A nanobody against a nuclear transport factor 2 family protein

The starting design was a 116-residue nanobody that sat across a helix, two loop regions and several strands of its target, a nuclear transport factor 2 family protein.

Starting design: QLQLVESGGGLVQAGGSLRLSCTASGSTGRMGWFRQGPGKEREFVAVISESGRDTYYVDSVKGRFTISRDNAKNTLYLQMNSLKSEDTAVYYCAANDPERFLKVYWGKGTRVTVSS

Target: MTAQATDRDAILRVAQDYVEGMLFADESRLRSAFHPQCRIIGHFRGELEWLSLDDFVGALLDAGPALAEGGTPVWDVQALDITGDAASLKVVDDYAEMRFTDYLSLLKIGGRWSIINKLYYLHD

All structures and binding outcomes here were computed rather than measured. Numbering runs sequentially along each chain, not by an antibody scheme.

Binder Arg30 hydrogen-bonded to the backbone of target Ala63, Gly64 and Pro65, where the helix gave way to a loop, and binder Phe44, Val47 and Tyr56 lay along that loop. Binder Phe34, Val104 and Trp106 gathered around target Asp62, while binder Ser49, Ser51 and Arg53 made polar contacts with target Glu97. Binder Phe101 rested on target Phe44, Leu60, Tyr95 and Met98, and binder Leu102 on target Leu51 and Ala59. Each variant was made from, and compared with, the best binder so far, called the template.

Applied to the template, Asp54→Thr + Asn96→Arg was predicted to disfavor binding. Binder Asp54 had sat near the like charge of target Glu97, and binder Asn96 had only grazed target Ala63. The variant could not be placed reliably on the target, and the pairing left each edit's share of the loss unclear.

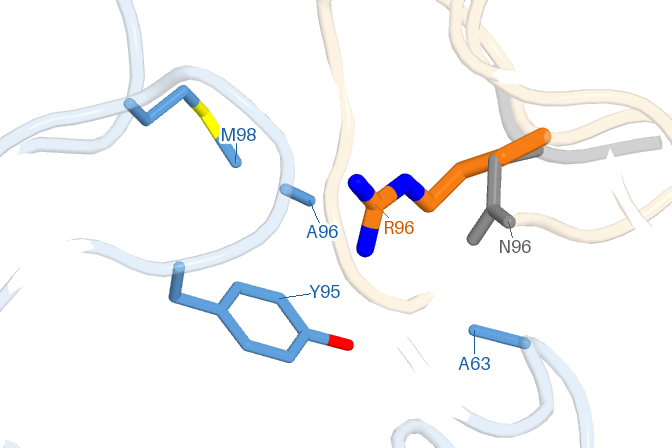
Asn96→Arg is shown near target Ala63, Tyr95, Ala96 and Met98, with the old side chain gray, the new one orange and target residues blue. Each close-up shows one of several predicted models, with close polar atoms joined by dashes; the text counts only contacts that most of the models share.

The computed binding call for Arg30→Glu + Phe101→Trp was a loss. No dependable binding arrangement emerged. Glutamate cannot donate the hydrogen bonds that binder Arg30 had offered the target backbone, and tryptophan may have been too bulky for the hydrophobic site of binder Phe101. Either could have been responsible.

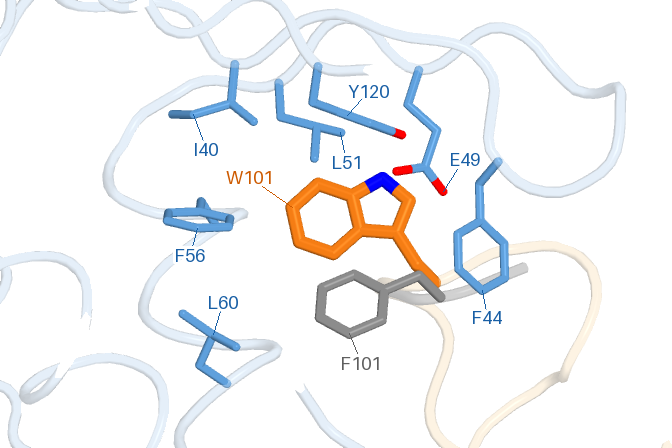
Phe101→Trp is laid onto the template's pose among target Phe44, Leu51, Phe56 and Leu60.

On this prediction, Glu50→Asp + Asp54→Lys would make binding weaker. Binder Glu50 had brushed target Glu97, with binder Asp54 also close by. A lysine might be expected to attract that glutamate, but the modelled complex was too uncertain to show any such pairing, and the old contacts did not explain the loss.

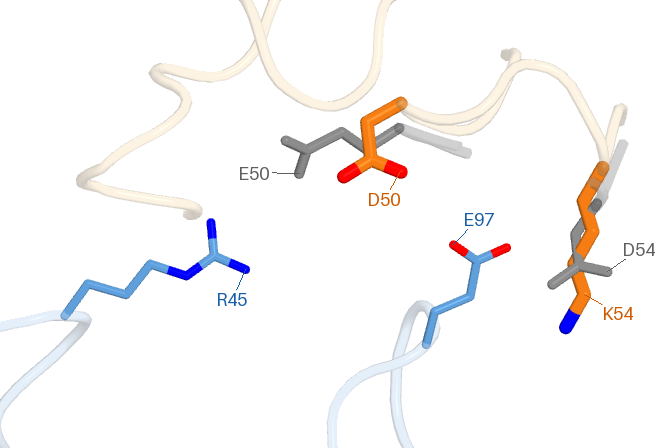
Glu50→Asp + Asp54→Lys is shown with target Arg45 and Glu97.

With Tyr56→Asn present, the binder's hold was expected to loosen. The tyrosine had stretched along target Pro65, Ala66, Leu67 and Ala68 and hydrogen-bonded to the Ala66 backbone. The variant found no convincing placement. Asparagine also forms hydrogen bonds, but it probably lacked the reach and broad face to cover this loop.

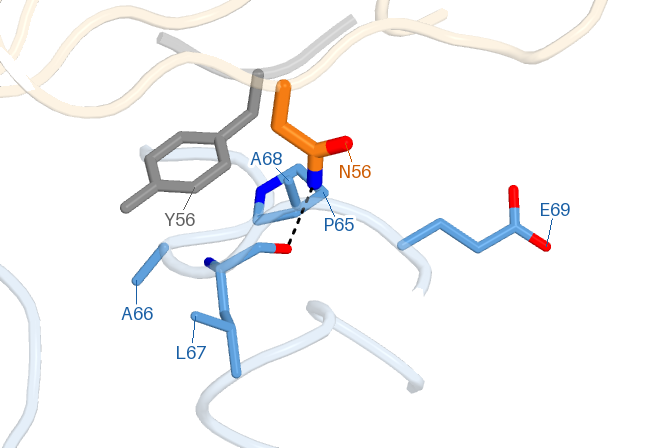
Tyr56→Asn is shown beside the target loop from Pro65 to Glu69.

The predicted verdict on Val47→Met was reduced binding. The valine had leaned against target Pro65, and with methionine the binder's position became uncertain. A longer, more flexible side chain may have crowded a spot suited to a compact one.

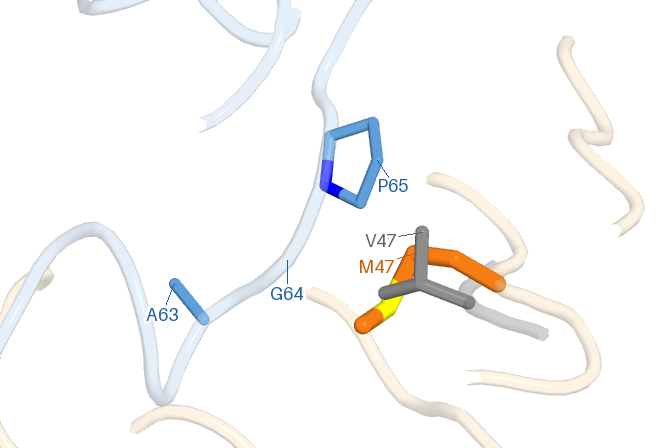
Val47→Met is shown with target Ala63, Gly64 and Pro65.

Applied to the template alone, Asp54→Thr disfavored binding in the model. It removed a negative charge near target Glu97, yet left no trustworthy complex. Every variant that replaced binder Asp54 had now fared worse, for reasons the contacts did not reveal. An apparent repulsion was thus a poor guide to which residue could be spared.

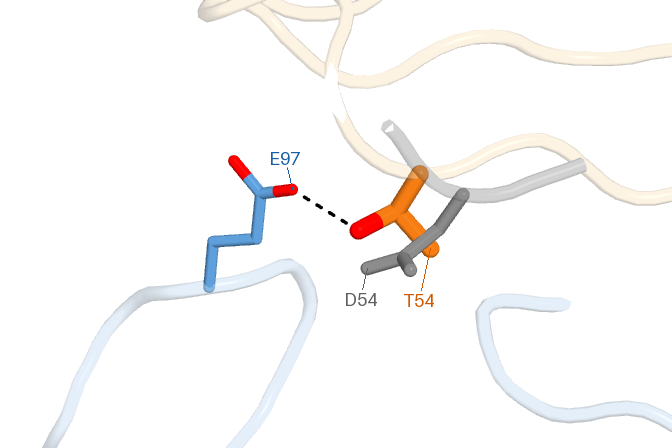
Asp54→Thr is shown next to target Glu97.

The computed call for Val104→Thr was a gain, and this variant became the template. Both side chains lay against target Asp62. Threonine keeps valine's branched shape but swaps a methyl for a hydroxyl, plausibly a better neighbor for a carboxylate. Other contacts shifted in the new template: binder Phe101 rested on target Phe44, binder Leu102 met target Phe56, Ala59 and Leu60, and binder Arg53 only skimmed target Glu97.

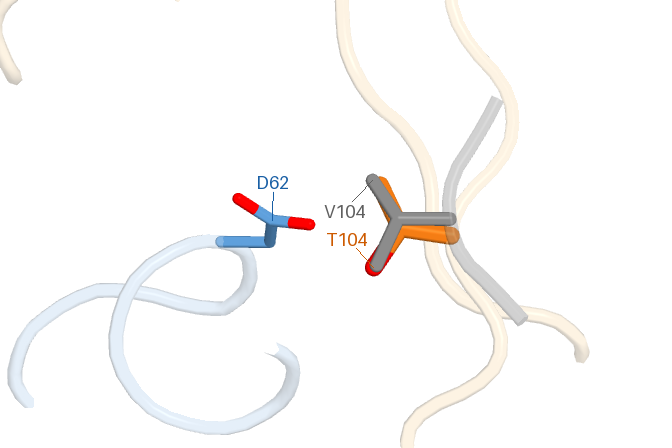
Val104→Thr is shown beside target Asp62.

On this prediction, Phe101→Val would make binding far weaker. The binder's ring had pressed against target Phe44, and without it no reliable fit was found. Valine is hydrophobic too, but was probably too short to reach across this part of the target.

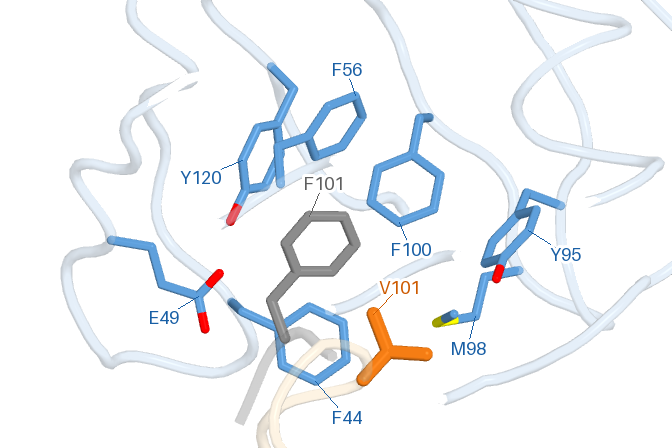
Phe101→Val is laid onto the template's pose near target Phe44, Tyr95, Met98 and Phe100.

With Arg30→Ala present, the modelled hold loosened greatly. The arginine had bonded to the backbone of target Ala63, Gly64 and Pro65 and touched Ala66, whereas the variant had no well-defined position. Backbone carbonyls at the end of a helix welcome a positively charged donor, and alanine's inability to supply one likely explained the loss.

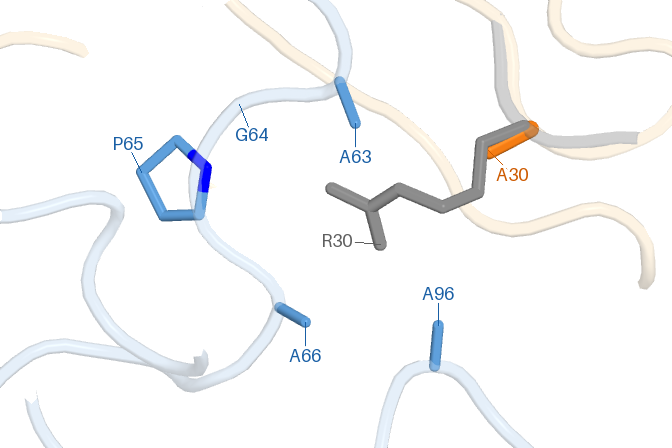
Arg30→Ala is laid onto the template's pose beside target Ala63, Gly64, Pro65 and Ala66.

The predicted verdict on Arg53→Gly was essentially unchanged binding, so the template kept its arginine. Binder Arg53 had formed a salt bridge with target Glu97 in the starting design, but that contact was already marginal in the template. Glycine made no consistent contact, suggesting that there had been little left to lose.

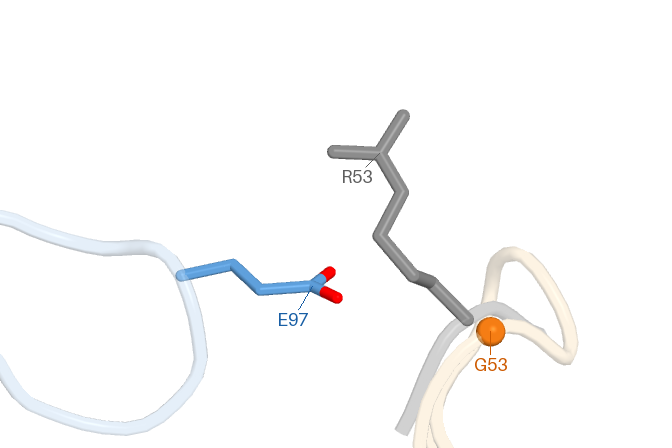
Arg53→Gly is shown with target Glu97.

Applied to the template, Leu102→Lys was predicted to disfavor binding. The leucine had covered target Phe56, Ala59 and Leu60 on the helix, while the lysine lay against target Leu51 on a strand. Binder Phe101 picked up target Ala59 and Leu60, evidently without making up the difference. A charged side chain was probably a poor match for this largely nonpolar patch.

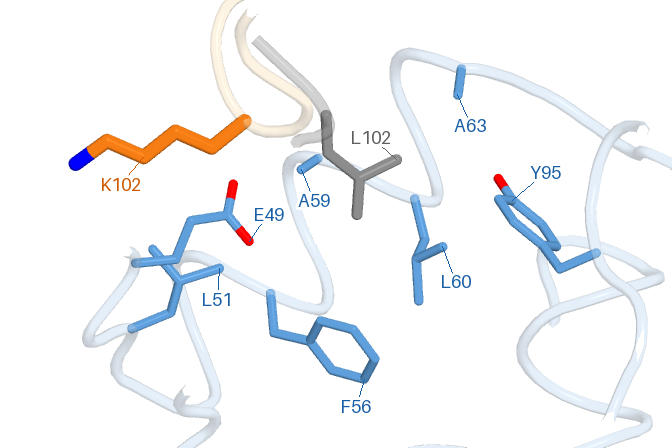
Leu102→Lys is shown among target Leu51, Phe56, Ala59 and Leu60.

The computed call for Phe101→Leu was a loss. Leucine kept the contact with target Phe44, added target Tyr95, Met98 and Phe100, and hydrogen-bonded through its backbone to target Glu49. The longer contact list did not explain the outcome. Together with the valine result, it suggested that phenylalanine's size and flat ring mattered in these aromatic surroundings.

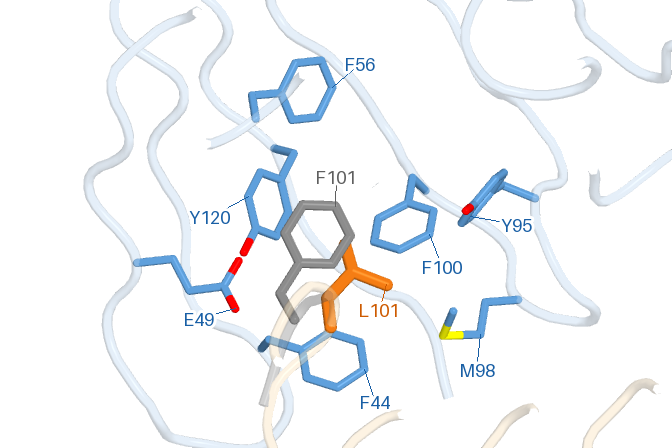
Phe101→Leu is shown with target Phe44, Glu49, Tyr95, Met98 and Phe100.

On this prediction, Glu99→His + Leu102→Tyr would make binding stronger, and both edits joined Thr104 in the template. Binder residue 99 only brushed target Phe44, Arg45 and Glu47, before and after. Binder Tyr102 traded leucine's helix contacts for target Glu49 and Leu51, with its backbone bonding to Glu49, while binder Phe101 took up target Ala59 and Leu60. Tyrosine may have suited this border between polar and nonpolar surface, and histidine removed a negative charge near target Glu47. Neither edit was tested alone, so the credit stayed with the pair.

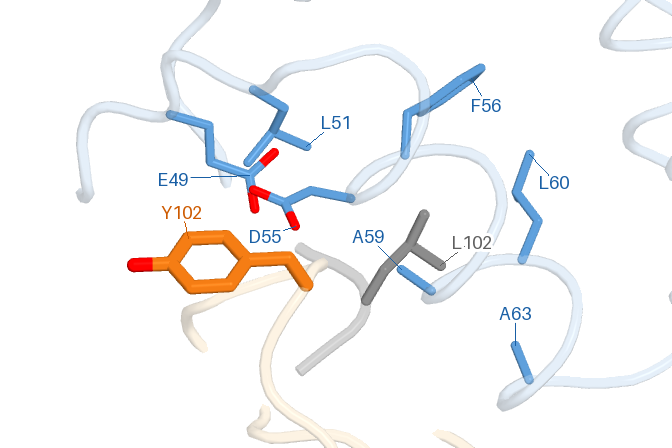
Leu102→Tyr is shown near target Glu49, Leu51, Phe56, Ala59 and Leu60.

With Ser49→Lys present, the hold was expected to tighten, and the edit was carried into the template. The serine had hydrogen-bonded to target Glu97. Lysine instead lay along target Ala66, Ala96 and Glu97 and bonded to the backbone of Ala63 and Pro65. Binder Arg30 gave up those same backbone bonds and its contact with target Ala66. Elsewhere, binder His99, Phe101 and Tyr102 gained contacts with target Arg45, Met98 and Phe56, respectively. The lysine probably helped by spanning two target loops while keeping a positive donor at the helix end.

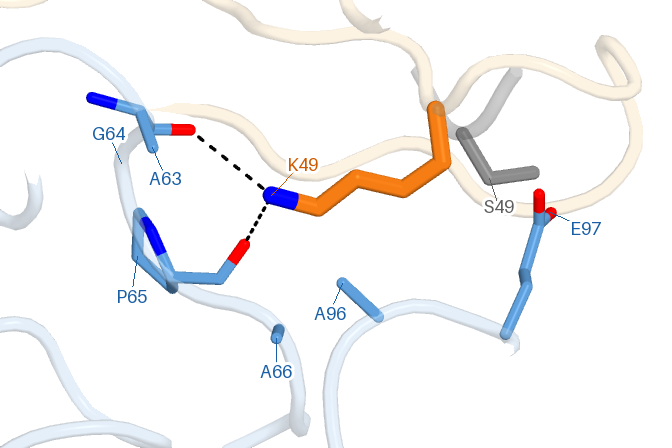
Ser49→Lys is shown with target Ala63, Pro65, Ala66, Ala96 and Glu97.

The predicted verdict on Lys49→Gly + Tyr102→Leu was sharply reduced binding. Glycine retained only a faint touch on target Glu97, and leucine kept target Phe56 and Ala59 but lost Glu49 and Leu51. Binder Arg30 recovered its backbone bonds, but binder His99 lost its packing against target Arg45, and binder Thr104 lost a hydrogen bond it had been making to target Asp62. The cost could not be divided between the two edits.

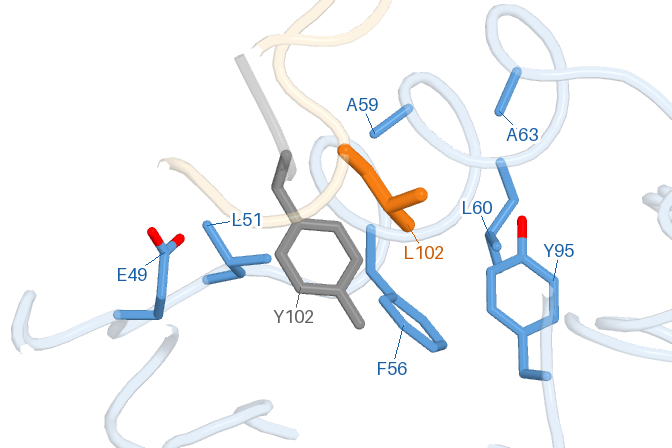
Tyr102→Leu is shown among target Glu49, Leu51, Phe56 and Ala59.

Applied to the template, Tyr56→Arg strongly disfavored modelled binding. The tyrosine had still lined the target loop from Pro65 to Ala68 and bonded to its backbone, and the variant yielded no credible complex. Since neither short asparagine nor long arginine could stand in, the aromatic ring seemed to matter more than reach or polarity alone.

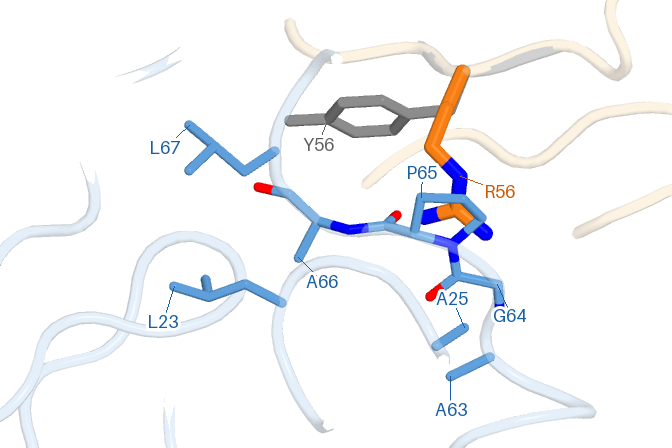
Tyr56→Arg is laid onto the template's pose near target Gly64, Pro65, Ala66 and Leu67.

The best design overall carried Ser49→Lys + Glu99→His + Leu102→Tyr + Val104→Thr. It ranked far above the start in predicted binding, although confidence in its modelled interface was only moderate.

Final design: QLQLVESGGGLVQAGGSLRLSCTASGSTGRMGWFRQGPGKEREFVAVIKESGRDTYYVDSVKGRFTISRDNAKNTLYLQMNSLKSEDTAVYYCAANDPHRFYKTYWGKGTRVTVSS

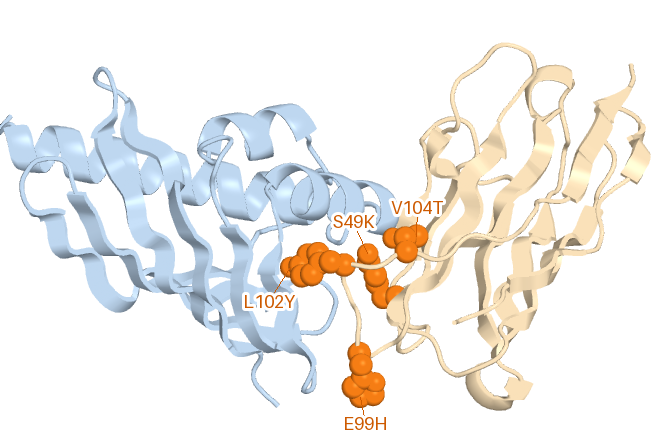
The whole final complex is shown with the target pale blue, the binder pale orange and the side chains that differ from the start as orange spheres.

Along the target's helix end and adjoining loop, the predictions favored an aromatic face from binder Tyr56, a compact side chain at binder Val47, and a long positive donor for the exposed backbone. Binder Arg30 first supplied that donor and Lys49 later took over, with Arg30 still in place. On the target's hydrophobic patch, they favored phenylalanine at binder position 101 and tyrosine at 102, the latter alongside His99. Beside target Asp62, they preferred the small, polar binder Thr104 to valine.

Binder Arg53 appeared dispensable. The changes to avoid, on these predictions, were removing the ring at binder position 56 or 101, lengthening 47 to methionine, putting lysine at 102, stripping away the donor to the target backbone, and replacing binder Asp54 merely because it sat near a like charge.